Designing a minibinder against PhnA

The binder covers a surface of the alkylphosphonate utilization operon protein PhnA made of strands, neighbouring loops and part of a helix, where hydrophobic side chains lie among charged ones.

Target sequence: MWSGDDAVQVVVYRLLSKLAMQDQLDMMYLEEETREWAEAGLVLVEIVRDSNGNILEEGDAVSIIKDLPVKGAGFTAKQGTTVKNIRMVLDDATHIQGRVNGTMIFLKTDFLKKL

Starting binder, 85 residues: DDNNEVFAGVRIKDEADVEYAERVKRRLVARAKRRGAKRASVLIIMKEDSDKTKALVKRVYDLFKEALEKNGITANIQIRDEDDQ

Computed backbone of the complex, before any changes:
Amino acid sequence: MWSGDDAVQVVVYRLLSKLAMQDQLDMMYLEEETREWAEAGLVLVEIVRDSNGNILEEGDAVSIIKDLPVKGAGFTAKQGTTVKNIRMVLDDATHIQGRVNGTMIFLKTDFLKKL
Amino acid sequence: DDNNEVFAGVRIKDEADVEYAERVKRRLVARAKRRGAKRASVLIIMKEDSDKTKALVKRVYDLFKEALEKNGITANIQIRDEDDQ
Repeated sequence: MWSGDDAVQVVVYRLLSKLAMQDQLDMMYLEEETREWAEAGLVLVEIVRDSNGNILEEGDAVSIIKDLPVKGAGFTAKQGTTVKNIRMVLDDATHIQGRVNGTMIFLKTDFLKKL
Repeated sequence: DDNNEVFAGVRIKDEADVEYAERVKRRLVARAKRRGAKRASVLIIMKEDSDKTKALVKRVYDLFKEALEKNGITANIQIRDEDDQ
């Protein structure tokens, strides 16, 4: 049986997280289960922008604006390559992830252009 | 197929970043559970090439790997320098 105190803790945790008030968050004591509940409902909305400032969203298509060596995969993602169905990266608005040559790789948004 | 995977990134320089990374780790696991995802990809950016930061990065790597594997989630964790592509 869940108490109303647990629900209040969840709401406060989510609010402090949205306001980026880390000092106050660090002072909260939550049981692990309550913390997991609180974090499961967080929606972190960070605006991801391409090299021209255009907003990128989950599922967009982009092109690569310069050759990018892909460490560990043995290939270079060539300028002009189209990357479809991009994925947002949690808590990192400077990268997206997309498939190039069958491999999912992280790409810096500074080197992408929204199509 | 691509919906069966979740993604997160963290930047590590000092101890405060490790505390933040633990919160990101919990959110990633929660998102994976909510979506029923079986795979997770994590990008760890090492903000300084120092022994201190390398040790913190290894701690974060282990934290993500342990949490993901404990929850039956296959982990792909990449470590890159701040200026890598």

The binder's first strand pairs with the target backbone at Leu90. Its first helix faces target Glu39 and Asp91, its second and third strands cover target Phe106, and its tail reaches target Lys71 and Lys108. All structures, and all verdicts on whether binding rises, falls or holds, are computed rather than measured. Each design is made from and compared with the reference, the best design so far.

1. Binder Phe7, in the first strand, pairs with target Leu90 and rests against Arg87, Val89, Gln97 and Met104. Binder Arg11 forms a salt bridge with target Asp92 and a hydrogen bond with Thr94. What affinity change is expected for F7Y+R11S? Result: A predicted decrease. No reliable bound arrangement emerges, and neither replacement can be blamed separately.

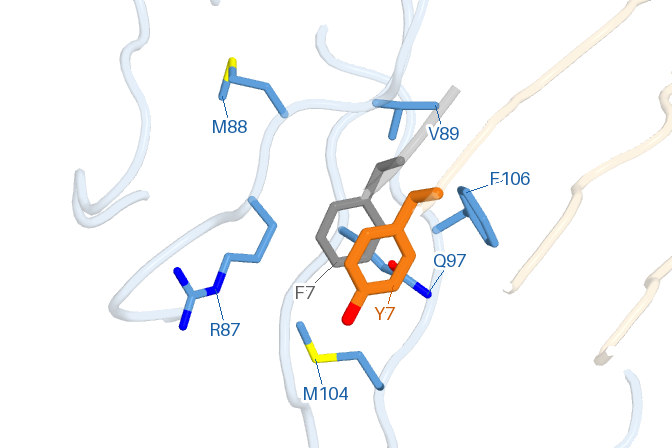
F7Y near target Arg87, Val89, Gln97 and Met104, with the old side chain gray, the new one orange and target residues blue. Only one of the repeated predictions is pictured each time, with dashes for its possible hydrogen bonds; the text follows the consensus of the predictions, so the two can differ.

2. Glu82, in the binder's tail, makes a backbone hydrogen bond to target Lys108. Would E82K mature affinity? Result: No, it is predicted to erode it. The binder cannot be placed with confidence; reversing a charge near a target lysine may be unfavorable.

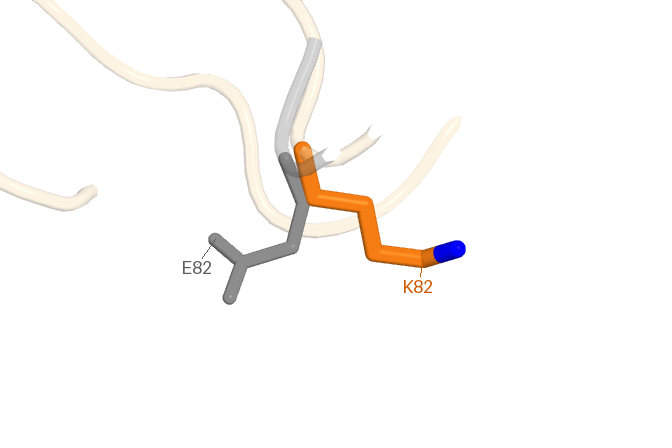
E82K, with the variant laid onto the earlier design's pose.

3. Binder Glu5, in the first strand, and Asp62, in the second helix, have no lasting target contact. Statement: E5Y+D62N would impair recognition. True? Result: True, by prediction. The binding pose becomes uncertain, which the contacts do not explain.

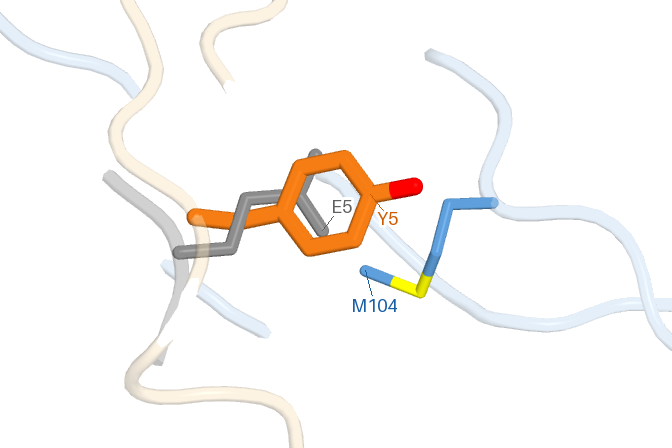
E5Y beside target Met104.

4. Binder Tyr20, in the first helix, hydrogen-bonds to target Asp91, while Ile45, in the binder's second strand, grazes target Asp92 and His95. Would you expect Y20R+I45T to help engagement? Result: Yes, it is predicted to help, and this becomes the reference. Arg20 forms a salt bridge with target Asp91, and Thr45 makes no stable contact. Binder Val24 gains packing against target Leu90, though some polar contacts elsewhere disappear. Charge pairing plausibly contributes, but the replacements are not tested separately.

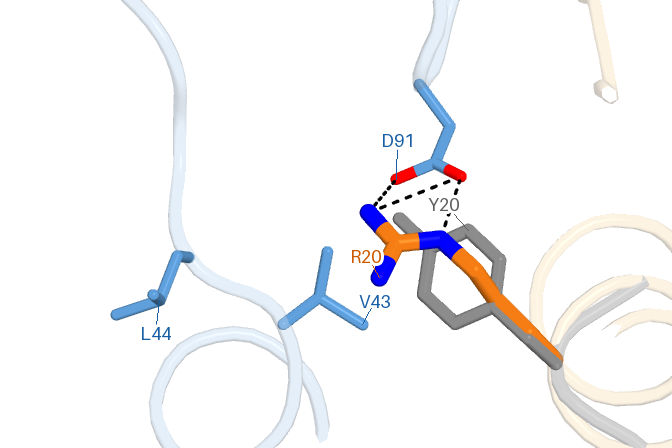
Y20R near target Val43, Leu44 and Asp91, with the old binder laid onto the new pose.

5. In this reference, binder Glu82 retains its backbone hydrogen bond to target Lys108. How is affinity expected to change with E82K? Result: A computed decrease. Lys82 only brushes target Lys108 and the bond is gone, consistent with repulsion between positive charges.

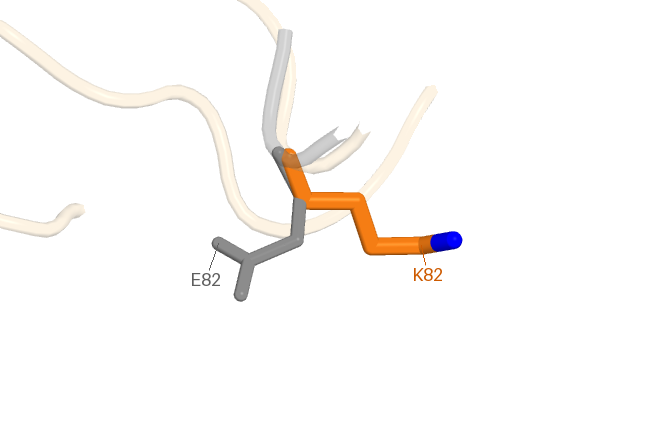
E82K, with the old binder laid onto the new pose.

6. Arg31, in the binder's first helix, skims target Leu90; Arg80, in its third strand, skims target His95 and Phe106. Would R31L+R80W count as affinity-maturing? Result: Yes, modelled affinity rises, and both replacements carry forward. Trp80 lies against target Lys71 and Phe106, binder Ile79 gains a backbone hydrogen bond to that lysine, and Leu31 has no persistent contact. An indole may suit this aromatic and cationic patch better than arginine does, although its share of the gain is not isolated.

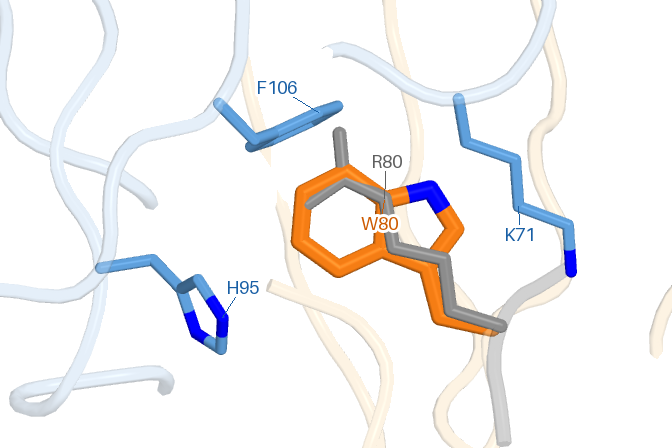
R80W near target Lys71, His95 and Phe106, with the old binder laid onto the new pose.

7. Asp83, in the binder's tail, makes only glancing contact with target Lys108. Statement: D83S would impair recognition. True? Result: True, predicted recognition suffers greatly. Ser83 holds no contact, and the backbone hydrogen bonds to target Lys71 and Lys108 vanish, as does binder Gln85's packing against target Leu68. The negative charge may help position the whole tail near these lysines.

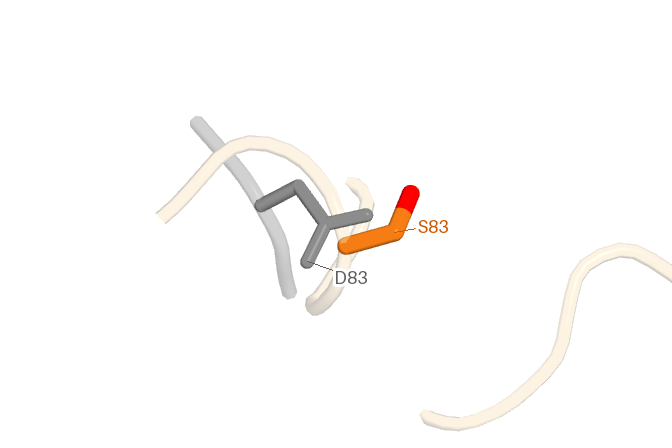
The binder's D83S replacement.

8. Asn76, in the binder's third strand, has no regular partner on the target. Should N76E help the binder engage? Result: No, it is expected to hinder engagement. Glu76 also finds no partner. Some packing is gained elsewhere, but binder Gln78 loses target Phe106 and binder Ile79 loses target Lys71, suggesting an indirect disturbance of the strand.

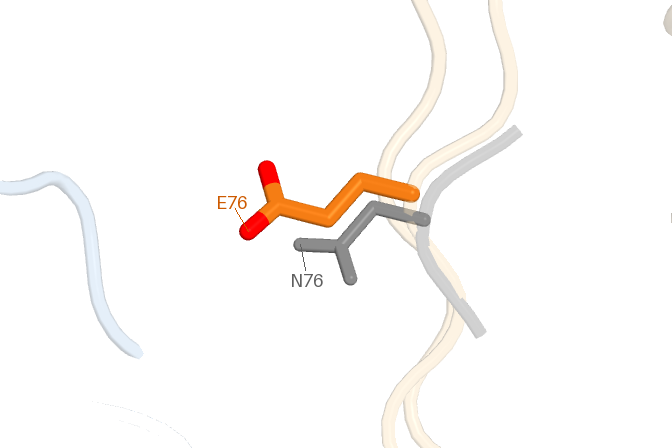
The binder's N76E replacement.

9. Gly9, in the binder's first strand, pairs backbone to backbone with target Leu90. What is the expected affinity change for G9H? Result: A decrease in predicted affinity. His9 keeps the pairing and adds packing and a hydrogen bond with target Asp92. However, binder Ser41 and Gln78 lose target Phe106, and binder Leu43 loses target His95. A bulky side chain here probably props the sheet away from the target.

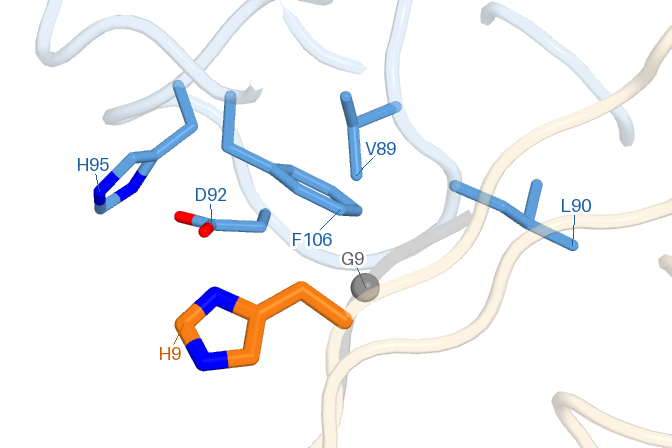
G9H among target Val89, Leu90, Asp92, His95 and Phe106.

10. Binder Arg11 now only grazes target Thr94 and His95, and Lys70, in the binder's second helix, has no stable contact. Is R11H+K70A an affinity-maturing change? Result: Yes, computed affinity improves, making this the reference. Neither new residue contacts the target consistently, and binder Ala30 loses its packing against target Ala40, so the contacts leave the gain unexplained.

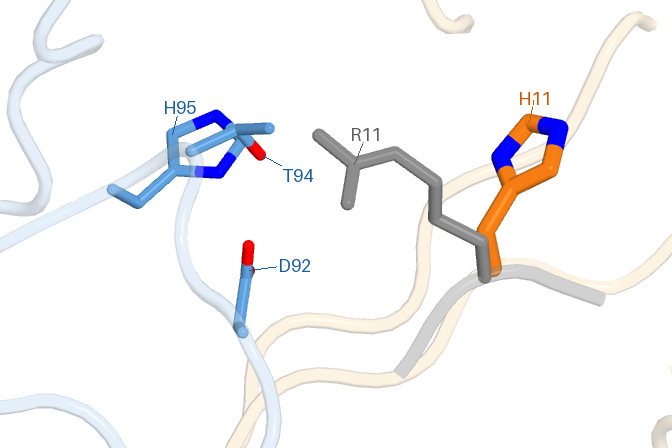
R11H near target Asp92, Thr94 and His95.

11. Binder Glu82 still makes its backbone hydrogen bond to target Lys108. Statement: E82K would impair recognition in this reference. True? Result: True, recognition is predicted to weaken. Lys82 has no lasting contact. The same outcome in three backgrounds suggests that positive charge suits this part of the tail poorly.

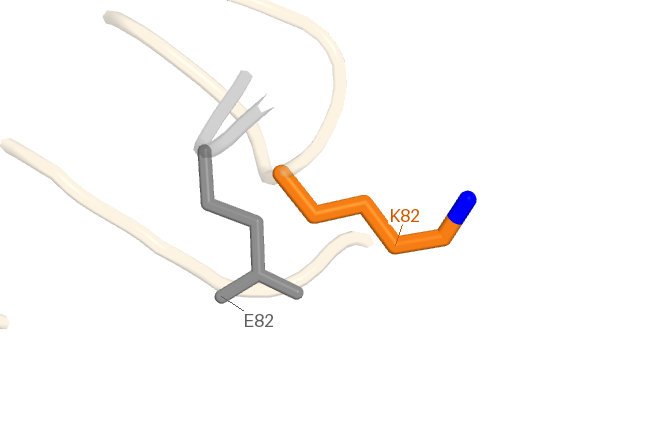
The binder's E82K replacement.

12. In the binder's first helix, Leu28 rests against target Leu90, and Leu31 now against target Val43. Would you expect L28E+L31E to aid engagement? Result: No, it is predicted to hinder it severely. No dependable pose is found. Placing carboxylates against hydrophobic side chains likely costs both packing and hydration.

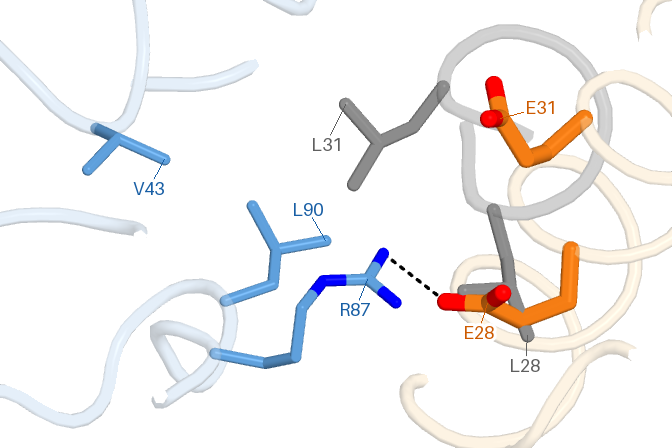
L28E+L31E near target Val43, Arg87 and Leu90.

13. Arg26, in the binder's first helix, forms a salt bridge with target Glu39 but also sits near target Arg35. What should R26N do to affinity? Result: No predicted change to speak of, so the reference keeps Arg26. Asn26 merely brushes target Glu39. Losing an attraction and a repulsion together may roughly cancel out.

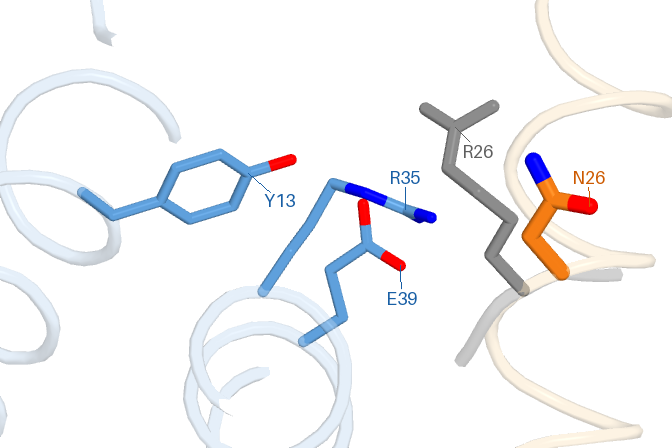
R26N near target Tyr13, Arg35 and Glu39.

14. Arg27, in the binder's first helix, has packing and a backbone hydrogen bond with target Glu39, plus a salt bridge with target Asp91. Binder Asp81, in the third strand, has no persistent contact. Would R27H+D81P mature affinity? Result: No, modelled affinity erodes sharply. The binder's placement becomes uncertain. Histidine may fail to maintain the salt bridge, proline may distort the strand, or both.

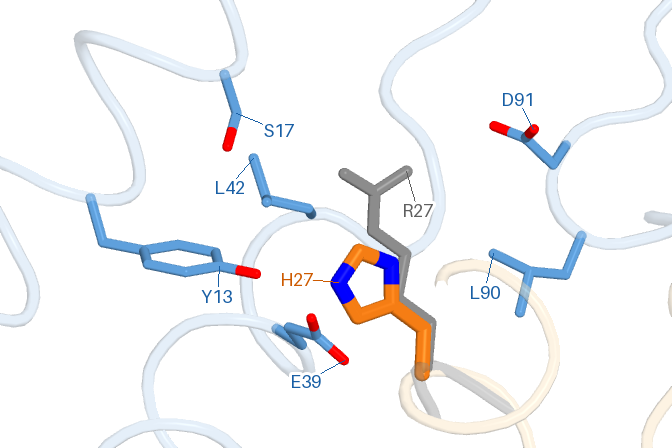
R27H near target Glu39, Leu42, Leu90 and Asp91, with the variant laid onto the earlier design's pose.

15. Asp2, in the binder's opening loop, makes a backbone hydrogen bond to target Arg87. Binder Phe7 pairs with target Leu90 and lies against Arg87, Val89 and Gln97. Statement: D2Y+F7M would impair recognition. True? Result: True, and the predicted loss is large. Met7 keeps the same partners, while Tyr2 meets target Arg87 and hydrogen-bonds to target Glu58. These contacts do not explain the drop, though the lost charge or the lost ring at position 7 could matter.

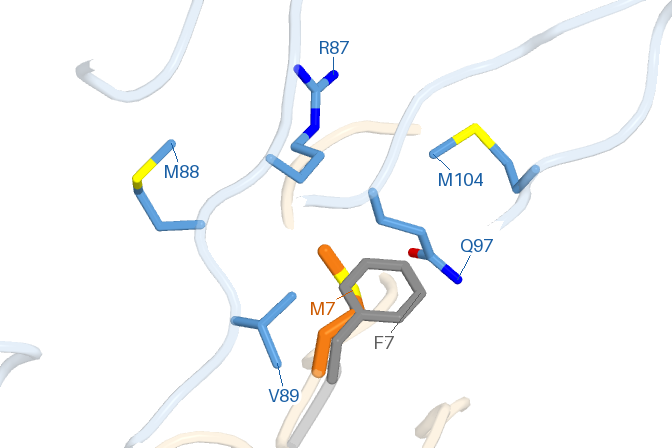
F7M near target Arg87, Val89, Gln97 and Met104.

16. Binder Phe7 and Gly9 both pair with target Leu90, with the ring resting on target Arg87, Val89 and Gln97. Would F7Y+G9I help engagement? Result: No, it is expected to hinder it greatly. Tyr7 keeps those partners and Ile9 presses against target Val89, Asp92, His95 and Phe106, but the binder shifts and its Ser41 and Leu43 lose their packing. The resemblance to G9H suggests crowding at position 9, although Tyr7 may contribute.

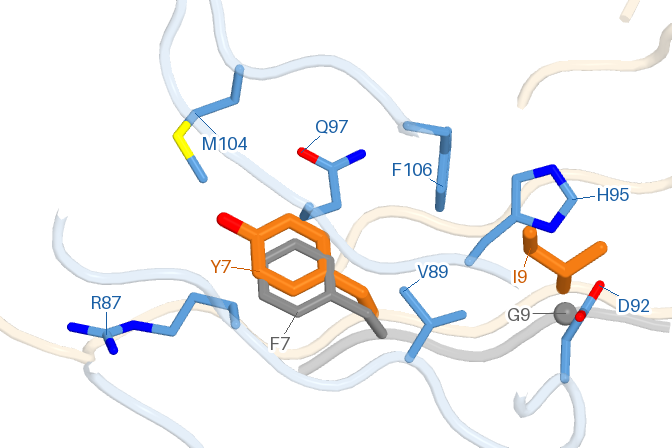
F7Y+G9I among target Arg87, Val89, Asp92, His95, Gln97 and Phe106.

17. Val24, in the binder's first helix, sits against target Asp91. What affinity change is expected for V24S? Result: A predicted increase, and the replacement is kept. Ser24 preserves the packing and adds a hydrogen bond to target Asp91. A hydroxyl is probably a better neighbour for a carboxylate than valine's methyl groups are.

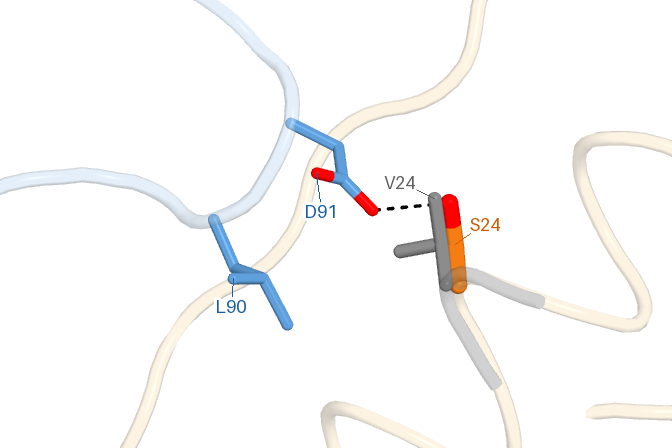
V24S beside target Leu90 and Asp91.

The best design overall is design 17, which carries R11H+Y20R+V24S+R31L+I45T+K70A+R80W. It is predicted to bind far better than the start, with a confidently modelled interface.

Final sequence: DDNNEVFAGVHIKDEADVERAERSKRRLVALAKRRGAKRASVLITMKEDSDKTKALVKRVYDLFKEALEANGITANIQIWDEDDQ

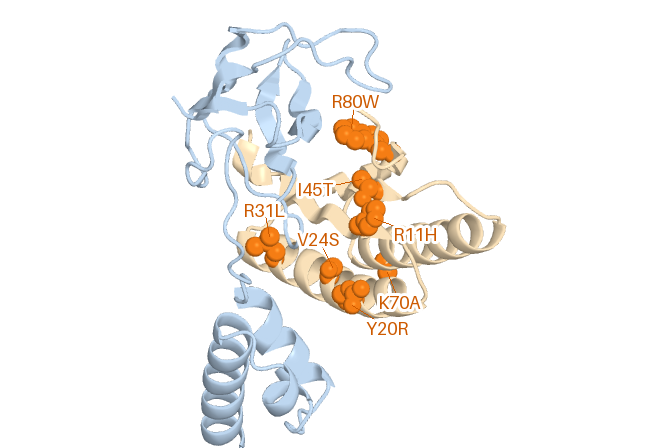
The whole final complex, with the target pale blue, the binder pale orange and side chains that differ from the start as orange spheres.

The predictions favor a binder strand paired with target Leu90, with glycine at position 9 leaving room for binder Ser41 and Leu43 to reach the target's His95 and Phe106 patch. Phenylalanine appears the safest choice at position 7, though it is never replaced alone. Around target Asp91, they favor hydrogen-bond donors and positive charge: binder Ser24 most clearly, with Arg27 and Arg20 supported only by paired replacements. Similarly paired evidence favors hydrophobic binder Leu28 against target Leu90, and aromatic Trp80 against target Lys71 and Phe106. The tail does best when acidic, keeping Glu82 and Asp83, with Asp84 bridging to target Lys71. Binder position 26 tolerates asparagine. The predictions argue against bulk at position 9, lysine at 82, serine at 83, glutamate at 76, glutamates at both 28 and 31, and histidine at 27 combined with proline at 81.